User: The target is an EthD domain-containing protein from Leotiomycetes, and the starting binder is a nanobody. Residues are numbered sequentially along each chain.
Target: MAPPGLLWVNSKITSPQVSKDSFNKWYNQVHIPDIFASQGIESACRYKSTNPSADHPYLALYHIKDLDFLISAEFQAIPRTSTDYFPGPTHLCFDYAHFTSRIYEHIDTYEPDPVVSAAQRILISLL
Starting nanobody: QVQLVESGGGLVQPGRSLRLSCAASGYTLDVFLIAWYRQAPGKQRELVASIFNEVITKYADSVKGRFTISRDNGKNTVYLQMNSLKPEDTAVYYCNVGNLDYWGQGTQVTVSS
Every structure and every binding effect discussed here is computed; none has been measured. First mutant: label methionine in place of Phe52, in the second binding loop, as gain, loss or neutral with respect to predicted binding.

Model: Loss, and a large one by prediction. In the starting design, the binder's Phe52 sits among the target's Leu7, Leu70, Phe75 and Ile103, a greasy pocket. With methionine the prediction settles on no trustworthy arrangement, so the new contacts can't be read. Methionine is also greasy but has no aromatic ring, and that may be what the pocket misses. The starting design remains the running best.

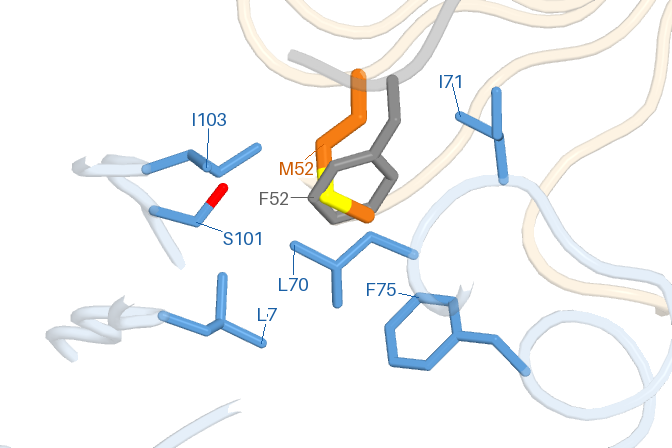
Methionine (orange) in place of the binder's Phe52 (gray), with the target's Leu7, Leu70, Phe75 and Ile103 among the residues in blue. In every panel, a dashed line is a polar contact in that particular model; some don't hold up in repeat predictions, and the text doesn't count them.

User: How is the predicted favourability of binding affected by phenylalanine in place of Leu100, in the third loop?

Model: It goes down, plainly though not drastically. Leu100 rests against the target's Leu92 and Phe94. Phenylalanine keeps both and adds Arg80, while the neighbouring Asn99 picks up Gln76. Elsewhere, Val31 loses Ser101 and Ile56 loses Leu67. The bulkier ring may fit only by disturbing the other loops, which would explain why extra local contact doesn't help. The running best is unchanged.

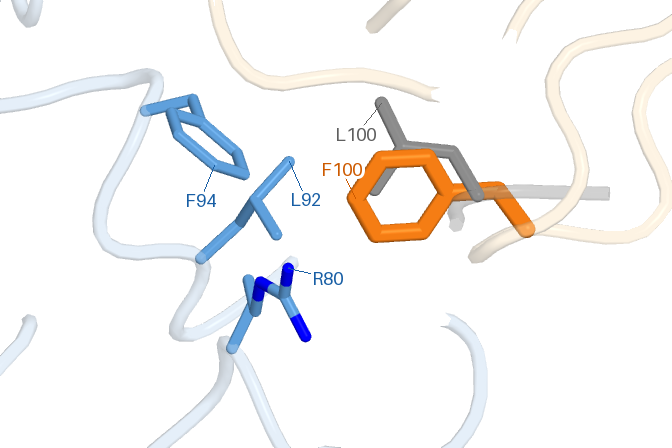
Phenylalanine in place of the binder's Leu100, near the target's Arg80, Leu92 and Phe94.

User: Next, four substitutions together: tyrosine in place of Leu33, arginine in place of Val55, leucine in place of Ile56 and tyrosine in place of Asn99. Should this mutant be considered a downgrade from the running best?

Model: Yes, a large predicted downgrade. Before the change, Leu33 touches the target's Ile71, Val55 touches Ile103, Ile56 spans Leu67, Ile71 and Ile103, and Asn99 lies on Arg80. Afterwards no reliable interface is predicted. Arginine would bring a positive charge to greasy Ile103, a likely mismatch, but the four substitutions can't be separated. None is carried forward.

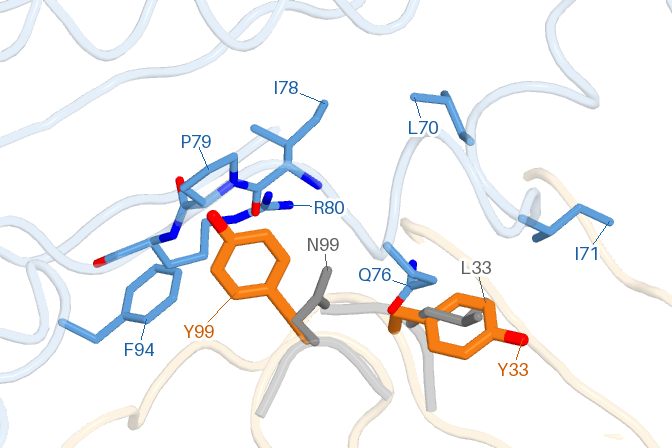
Tyrosine in place of the binder's Asn99 and Leu33, laid onto the earlier design's pose, with the target's Ile71, Gln76, Ile78 and Arg80 among the residues shown.

User: Would isoleucine in place of Val31 with alanine in place of Leu100 be a stronger or a weaker candidate for binding the target?

Model: Weaker, it seems, by a large predicted margin. Val31, in the first loop, lies against the target's Phe94, Phe99, Thr100 and Ser101, and Leu100 covers Leu92 and Phe94. The mutant's placement is too uncertain to interpret. Alanine offers much less greasy surface than leucine, which may matter here, but isoleucine came with it and the blame can't be divided. The starting design still stands.

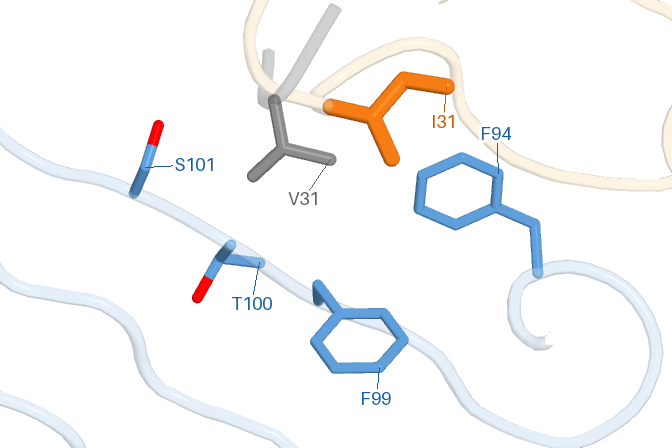
Isoleucine in place of the binder's Val31, with the target's Phe94, Phe99, Thr100 and Ser101.

User: Up, down or flat: predicted binding after asparagine in place of Asp101, in the third loop?

Model: Flat. Neither Asp101 nor its replacement holds a steady contact with the target. The substitution removes a negative charge while keeping a similar size, and at a spot away from the interface that probably matters little. With no advantage to show, it isn't adopted.

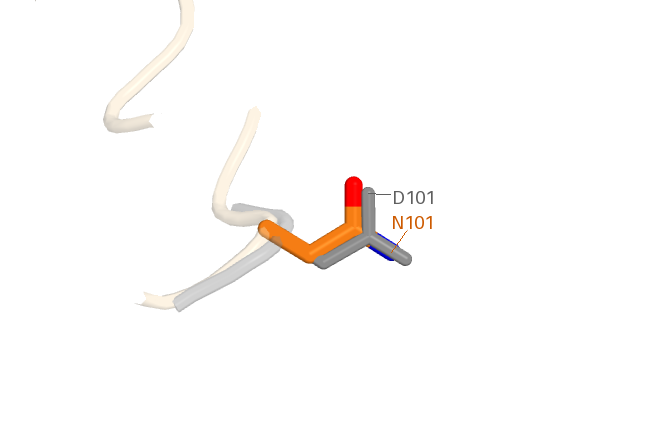
Asparagine in place of the binder's Asp101, with no target residue close enough to be drawn.

User: What is the verdict on phenylalanine in place of Tyr27, in the first loop: a help, a hindrance or neither for predicted binding?

Model: A hindrance, and a severe one as modelled. Tyr27 lies on the target's Leu92 and Phe94 and hydrogen-bonds to Asp95. Phenylalanine keeps the aromatic ring but lacks the hydroxyl, so that hydrogen bond can't form. Its loss is the likeliest reason, though no dependable pose exists to confirm it. Tyr27 stays in the running best.

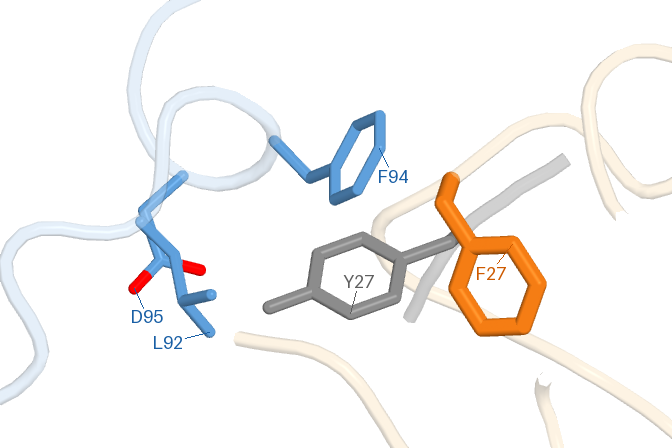
Phenylalanine in place of the binder's Tyr27, near the target's Leu92, Phe94 and Asp95.

User: Label the mutant with asparagine in place of Gly98 and proline in place of Leu100 as gain, loss or neutral with respect to predicted binding.

Model: Gain, a plain one by prediction. Proline keeps the contacts with the target's Leu92 and Phe94, and residue 98 has only marginal contact with Gln76 before and after. The visible change lies between them: the side chain of the unchanged Asn99 now hydrogen-bonds to the backbone of Gln76 and Ile78. Proline's stiffness may help hold the loop in place for this, but the two substitutions aren't tested apart. Both enter the running best.

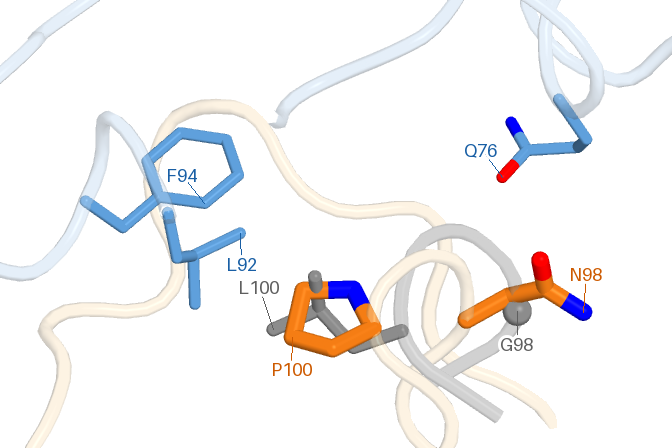
Proline in place of the binder's Leu100 and asparagine in place of Gly98, with the target's Gln76, Leu92 and Phe94.

User: How is predicted binding affected by leucine in place of Val31, tyrosine in place of Phe32, phenylalanine in place of Leu33 and arginine in place of Asn98?

Model: It goes down sharply. Locally, little seems wrong: Leu31 keeps the target's Phe94 and Phe99 and adds Ser101, Tyr32 stays on Phe94, and Phe33 adds Leu70 and Phe75 to Ile71 and Gln76. Arg98 still just grazes Gln76. But Tyr27 loses Leu92, Phe94 and its hydrogen bond to Asp95. Larger side chains in the first loop may displace it, though no single substitution can be blamed. The running best holds.

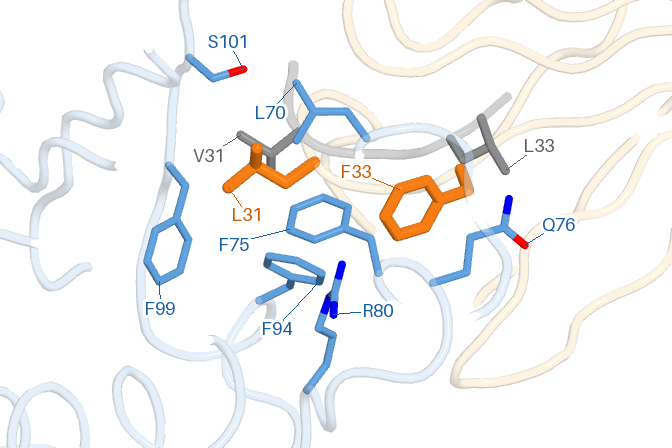
Leucine in place of the binder's Val31 and phenylalanine in place of Leu33, with the target's Leu70, Phe75, Phe94 and Phe99 among the residues shown.

User: Should serine in place of Asn99 be considered a downgrade from the running best?

Model: Yes, a plain predicted downgrade. The side chain of Asn99 hydrogen-bonds to the target's backbone at both Gln76 and Ile78. Serine keeps the bond at Gln76 and touches Arg80, but loses the one at Ile78. Its shorter side chain probably can't serve both places. Asn99 is retained.

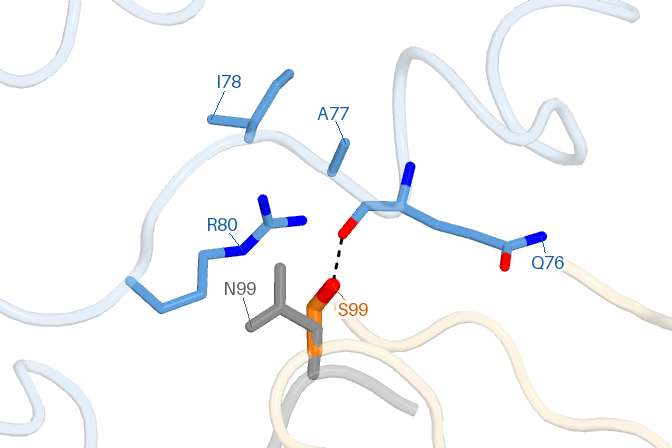
Serine in place of the binder's Asn99, near the target's Gln76, Ile78 and Arg80.

User: Would isoleucine in place of Leu33 be a stronger or a weaker candidate?

Model: Stronger, it seems, by a plain predicted margin. Leu33 touches the target's Ile71 and Gln76; isoleucine keeps these and adds Leu70 and Phe75, while Ile56 also gains Leu70. The two side chains are equally large and equally greasy, so the difference in branching probably explains the better fit. Ile33 joins the running best.

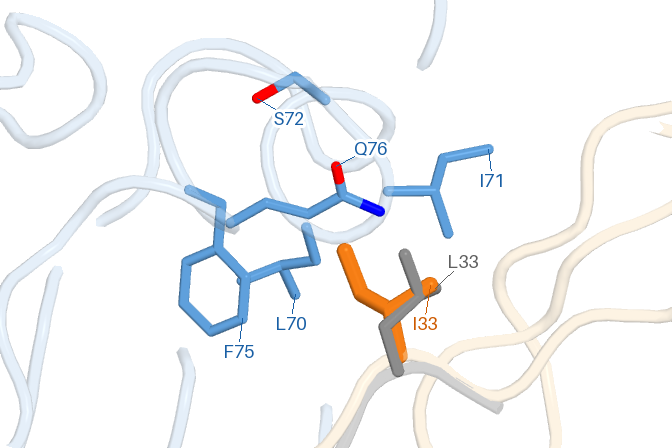
Isoleucine in place of the binder's Leu33, with the target's Leu70, Ile71, Phe75 and Gln76.

User: Up, down or flat: predicted binding after threonine in place of Tyr27, glutamate in place of Asp30, tyrosine in place of Phe52 and phenylalanine in place of Ile56?

Model: Down, by a lot. Thr27 has no steady contact, so the target's Leu92, Phe94 and Asp95 lose their partner. Glu30 still touches Thr100 but drops the backbone hydrogen bond to Ser101. Tyr52 keeps its pocket and even gains a hydrogen bond to Ser101, while Phe56 loses Leu70 and Ile71. Threonine is too small to replace tyrosine's ring, a probable part of the loss, but the shares can't be assigned. Nothing is carried forward.

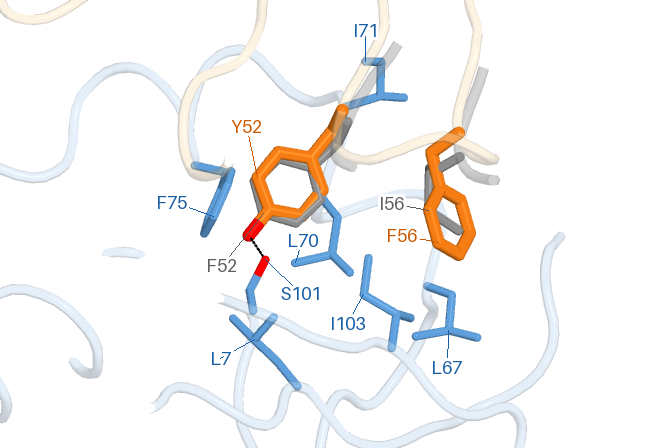
Tyrosine in place of the binder's Phe52 and phenylalanine in place of Ile56, with the target's Leu7, Leu67, Leu70 and Ile103 among the residues shown.

User: And valine in place of Phe52, tyrosine in place of Asn53, aspartate in place of Asn98 and arginine in place of Tyr102: a help, a hindrance or neither for predicted binding?

Model: A hindrance, with a large predicted loss. Phe52 fills the pocket of Leu7, Leu70, Phe75 and Ile103 on the target; Asn53 hydrogen-bonds to Ser101 and touches Ile103; Asn98 lies on Gln76; Tyr102 only grazes Leu92. The mutant gives no interface worth reading. Valine is probably too small to fill phenylalanine's place, but three other substitutions confuse the picture. The running best is unchanged.

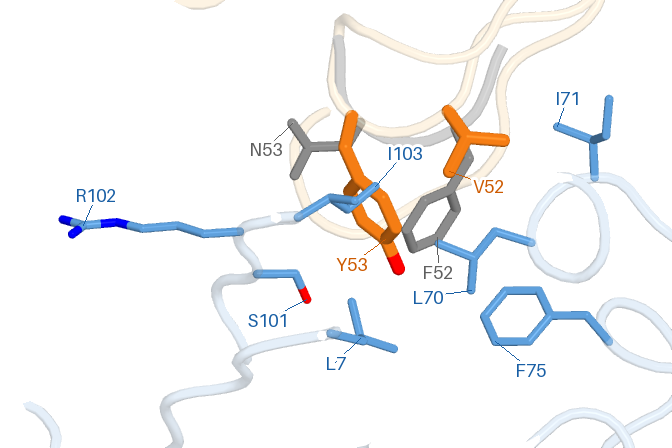
Valine in place of the binder's Phe52 and tyrosine in place of Asn53, with the target's Leu7, Phe75, Ser101 and Ile103 among the residues shown.

User: Label tyrosine in place of Ile33 as gain, loss or neutral with respect to predicted binding.

Model: Loss, a large one as computed. Tyrosine stays on the target's Ile71 and gains a hydrogen bond to Gln76, but gives up Leu70 and Phe75. Further off, Tyr27 loses its hydrogen bond to Asp95, Ile56 loses Leu67 and Pro100 loses Phe94. A larger, more polar side chain seems ill suited to this greasy spot, and one new hydrogen bond doesn't compensate. Ile33 stays.

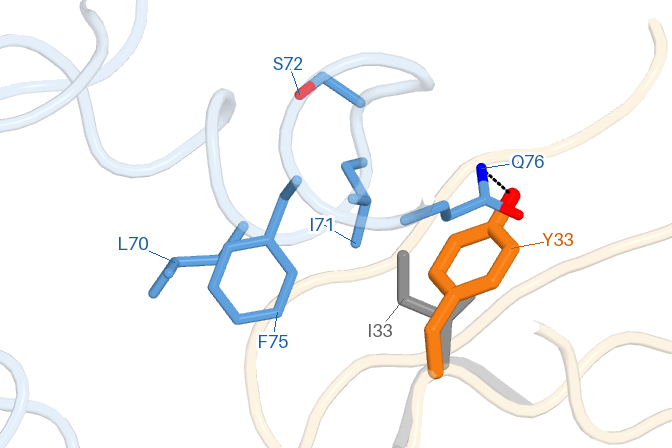
Tyrosine in place of the binder's Ile33, with the target's Leu70, Ile71, Phe75 and Gln76.

User: How is predicted binding affected by tyrosine in place of Phe52 together with phenylalanine in place of Asn99?

Model: It goes down, again by a large margin. Phe52 occupies its greasy pocket, and the side chain of Asn99 hydrogen-bonds to the target's backbone at Gln76 and Ile78. No firm pose emerges for the mutant. Phenylalanine has no polar group to replace those hydrogen bonds, a likely cost, but tyrosine's contribution remains unknown. Both original residues are kept.

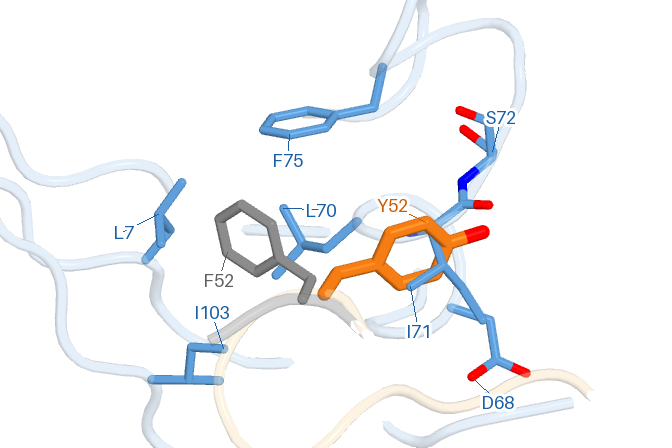
Tyrosine in place of the binder's Phe52, laid onto the earlier design's pose, with the target's Leu7, Leu70, Phe75 and Ile103 among the residues shown.

User: Should leucine in place of Ile33 with proline in place of Thr57 be considered a downgrade from the running best?

Model: Yes, a large predicted downgrade, without a clear pose to inspect. Ile33 touches the target's Leu70, Ile71, Phe75 and Gln76; Thr57, in the second loop, has only slight contact with Ile71. Leucine at 33 alone would simply restore the previous running best, which is only plainly weaker. The rest of the drop therefore probably involves proline, whose rigid ring may strain the loop. Neither is adopted.

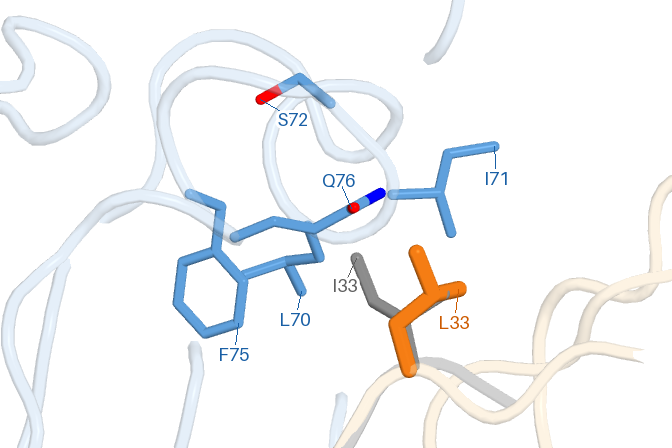
Leucine in place of the binder's Ile33, with the target's Leu70, Ile71, Phe75 and Gln76.

User: Would the mutant with asparagine in place of Thr28, threonine in place of Ile34, glycine in place of Glu54 and glycine in place of Asn98 be a stronger or a weaker candidate?

Model: Stronger, it seems, by a plain predicted margin. Thr28 touches the target's His98 and hydrogen-bonds to it; Asn28 still touches His98, but its side chain now hydrogen-bonds to the backbone of Phe99. Residues 34 and 54 have no steady contact before or after, and Gly98 touches the target less than Asn98 did. The new bond at Phe99 may contribute, but the contacts don't settle which substitutions matter. All four enter the running best.

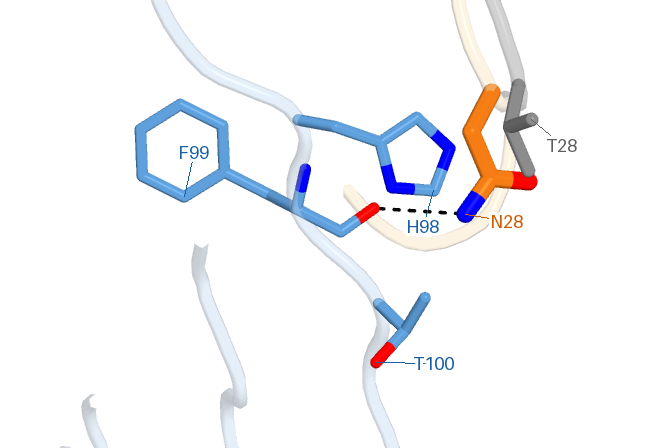
Asparagine in place of the binder's Thr28, near the target's His98, Phe99 and Thr100.

User: Which design stands at the end, and how does it compare with the start?

Model: This last mutant is the overall best, with a large predicted improvement over the start. It differs by Asn28, Ile33, Thr34, Gly54 and Pro100; residue 98 is glycine again, as at the outset.
Final nanobody: QVQLVESGGGLVQPGRSLRLSCAASGYNLDVFITAWYRQAPGKQRELVASIFNGVITKYADSVKGRFTISRDNGKNTVYLQMNSLKPEDTAVYYCNVGNPDYWGQGTQVTVSS

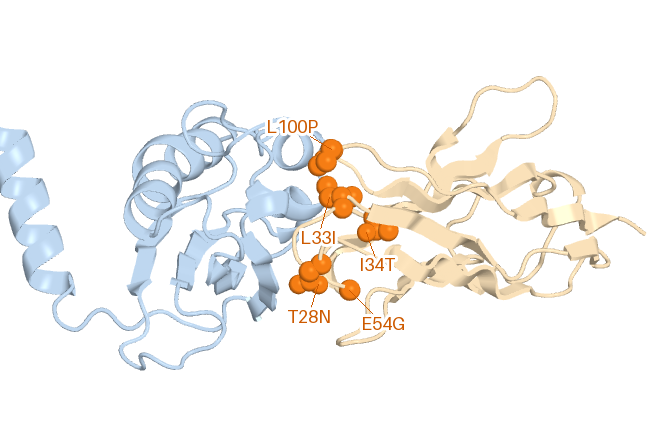
The whole final complex, with the target in pale blue, the binder in pale orange and the side chains that differ from the start as orange spheres.

User: What does this target want from a binder?

Model: The predictions favor greasy side chains of the right shape at the centre. Phe52 fills the pocket of Leu7, Leu70, Phe75 and Ile103; methionine alone fails there, and tyrosine and valine fail in company. Position 33 favors isoleucine over leucine, and tyrosine is strongly disfavored. Ile56 supports the same greasy patch, though it was only ever changed alongside others.

Around that centre, the predictions favor precise polar contacts. Tyr27 needs both its ring, for Leu92 and Phe94, and its hydroxyl, for Asp95. Asn99 suits the exposed backbone at Gln76 and Ile78 better than serine does, and tyrosine and phenylalanine appear only in failed combinations. Asp30 and Asn53 both hydrogen-bond to Ser101 and are best kept, although neither was tested alone.

At position 100, a compact greasy residue is favored over phenylalanine. Proline looks good, but it arrived with another substitution. Asn28 is promising with the same doubt, and position 98 is unsettled, since asparagine and glycine each arrived in an improved group. Position 101 appears tolerant of losing its charge.

What to avoid, then, is trimming or adding polarity in the central pocket, crowding the first loop, and trading Asn99 for a side chain that can't make both hydrogen bonds. Proline at 57 and arginine at 55 also look risky, though both were seen only in combinations.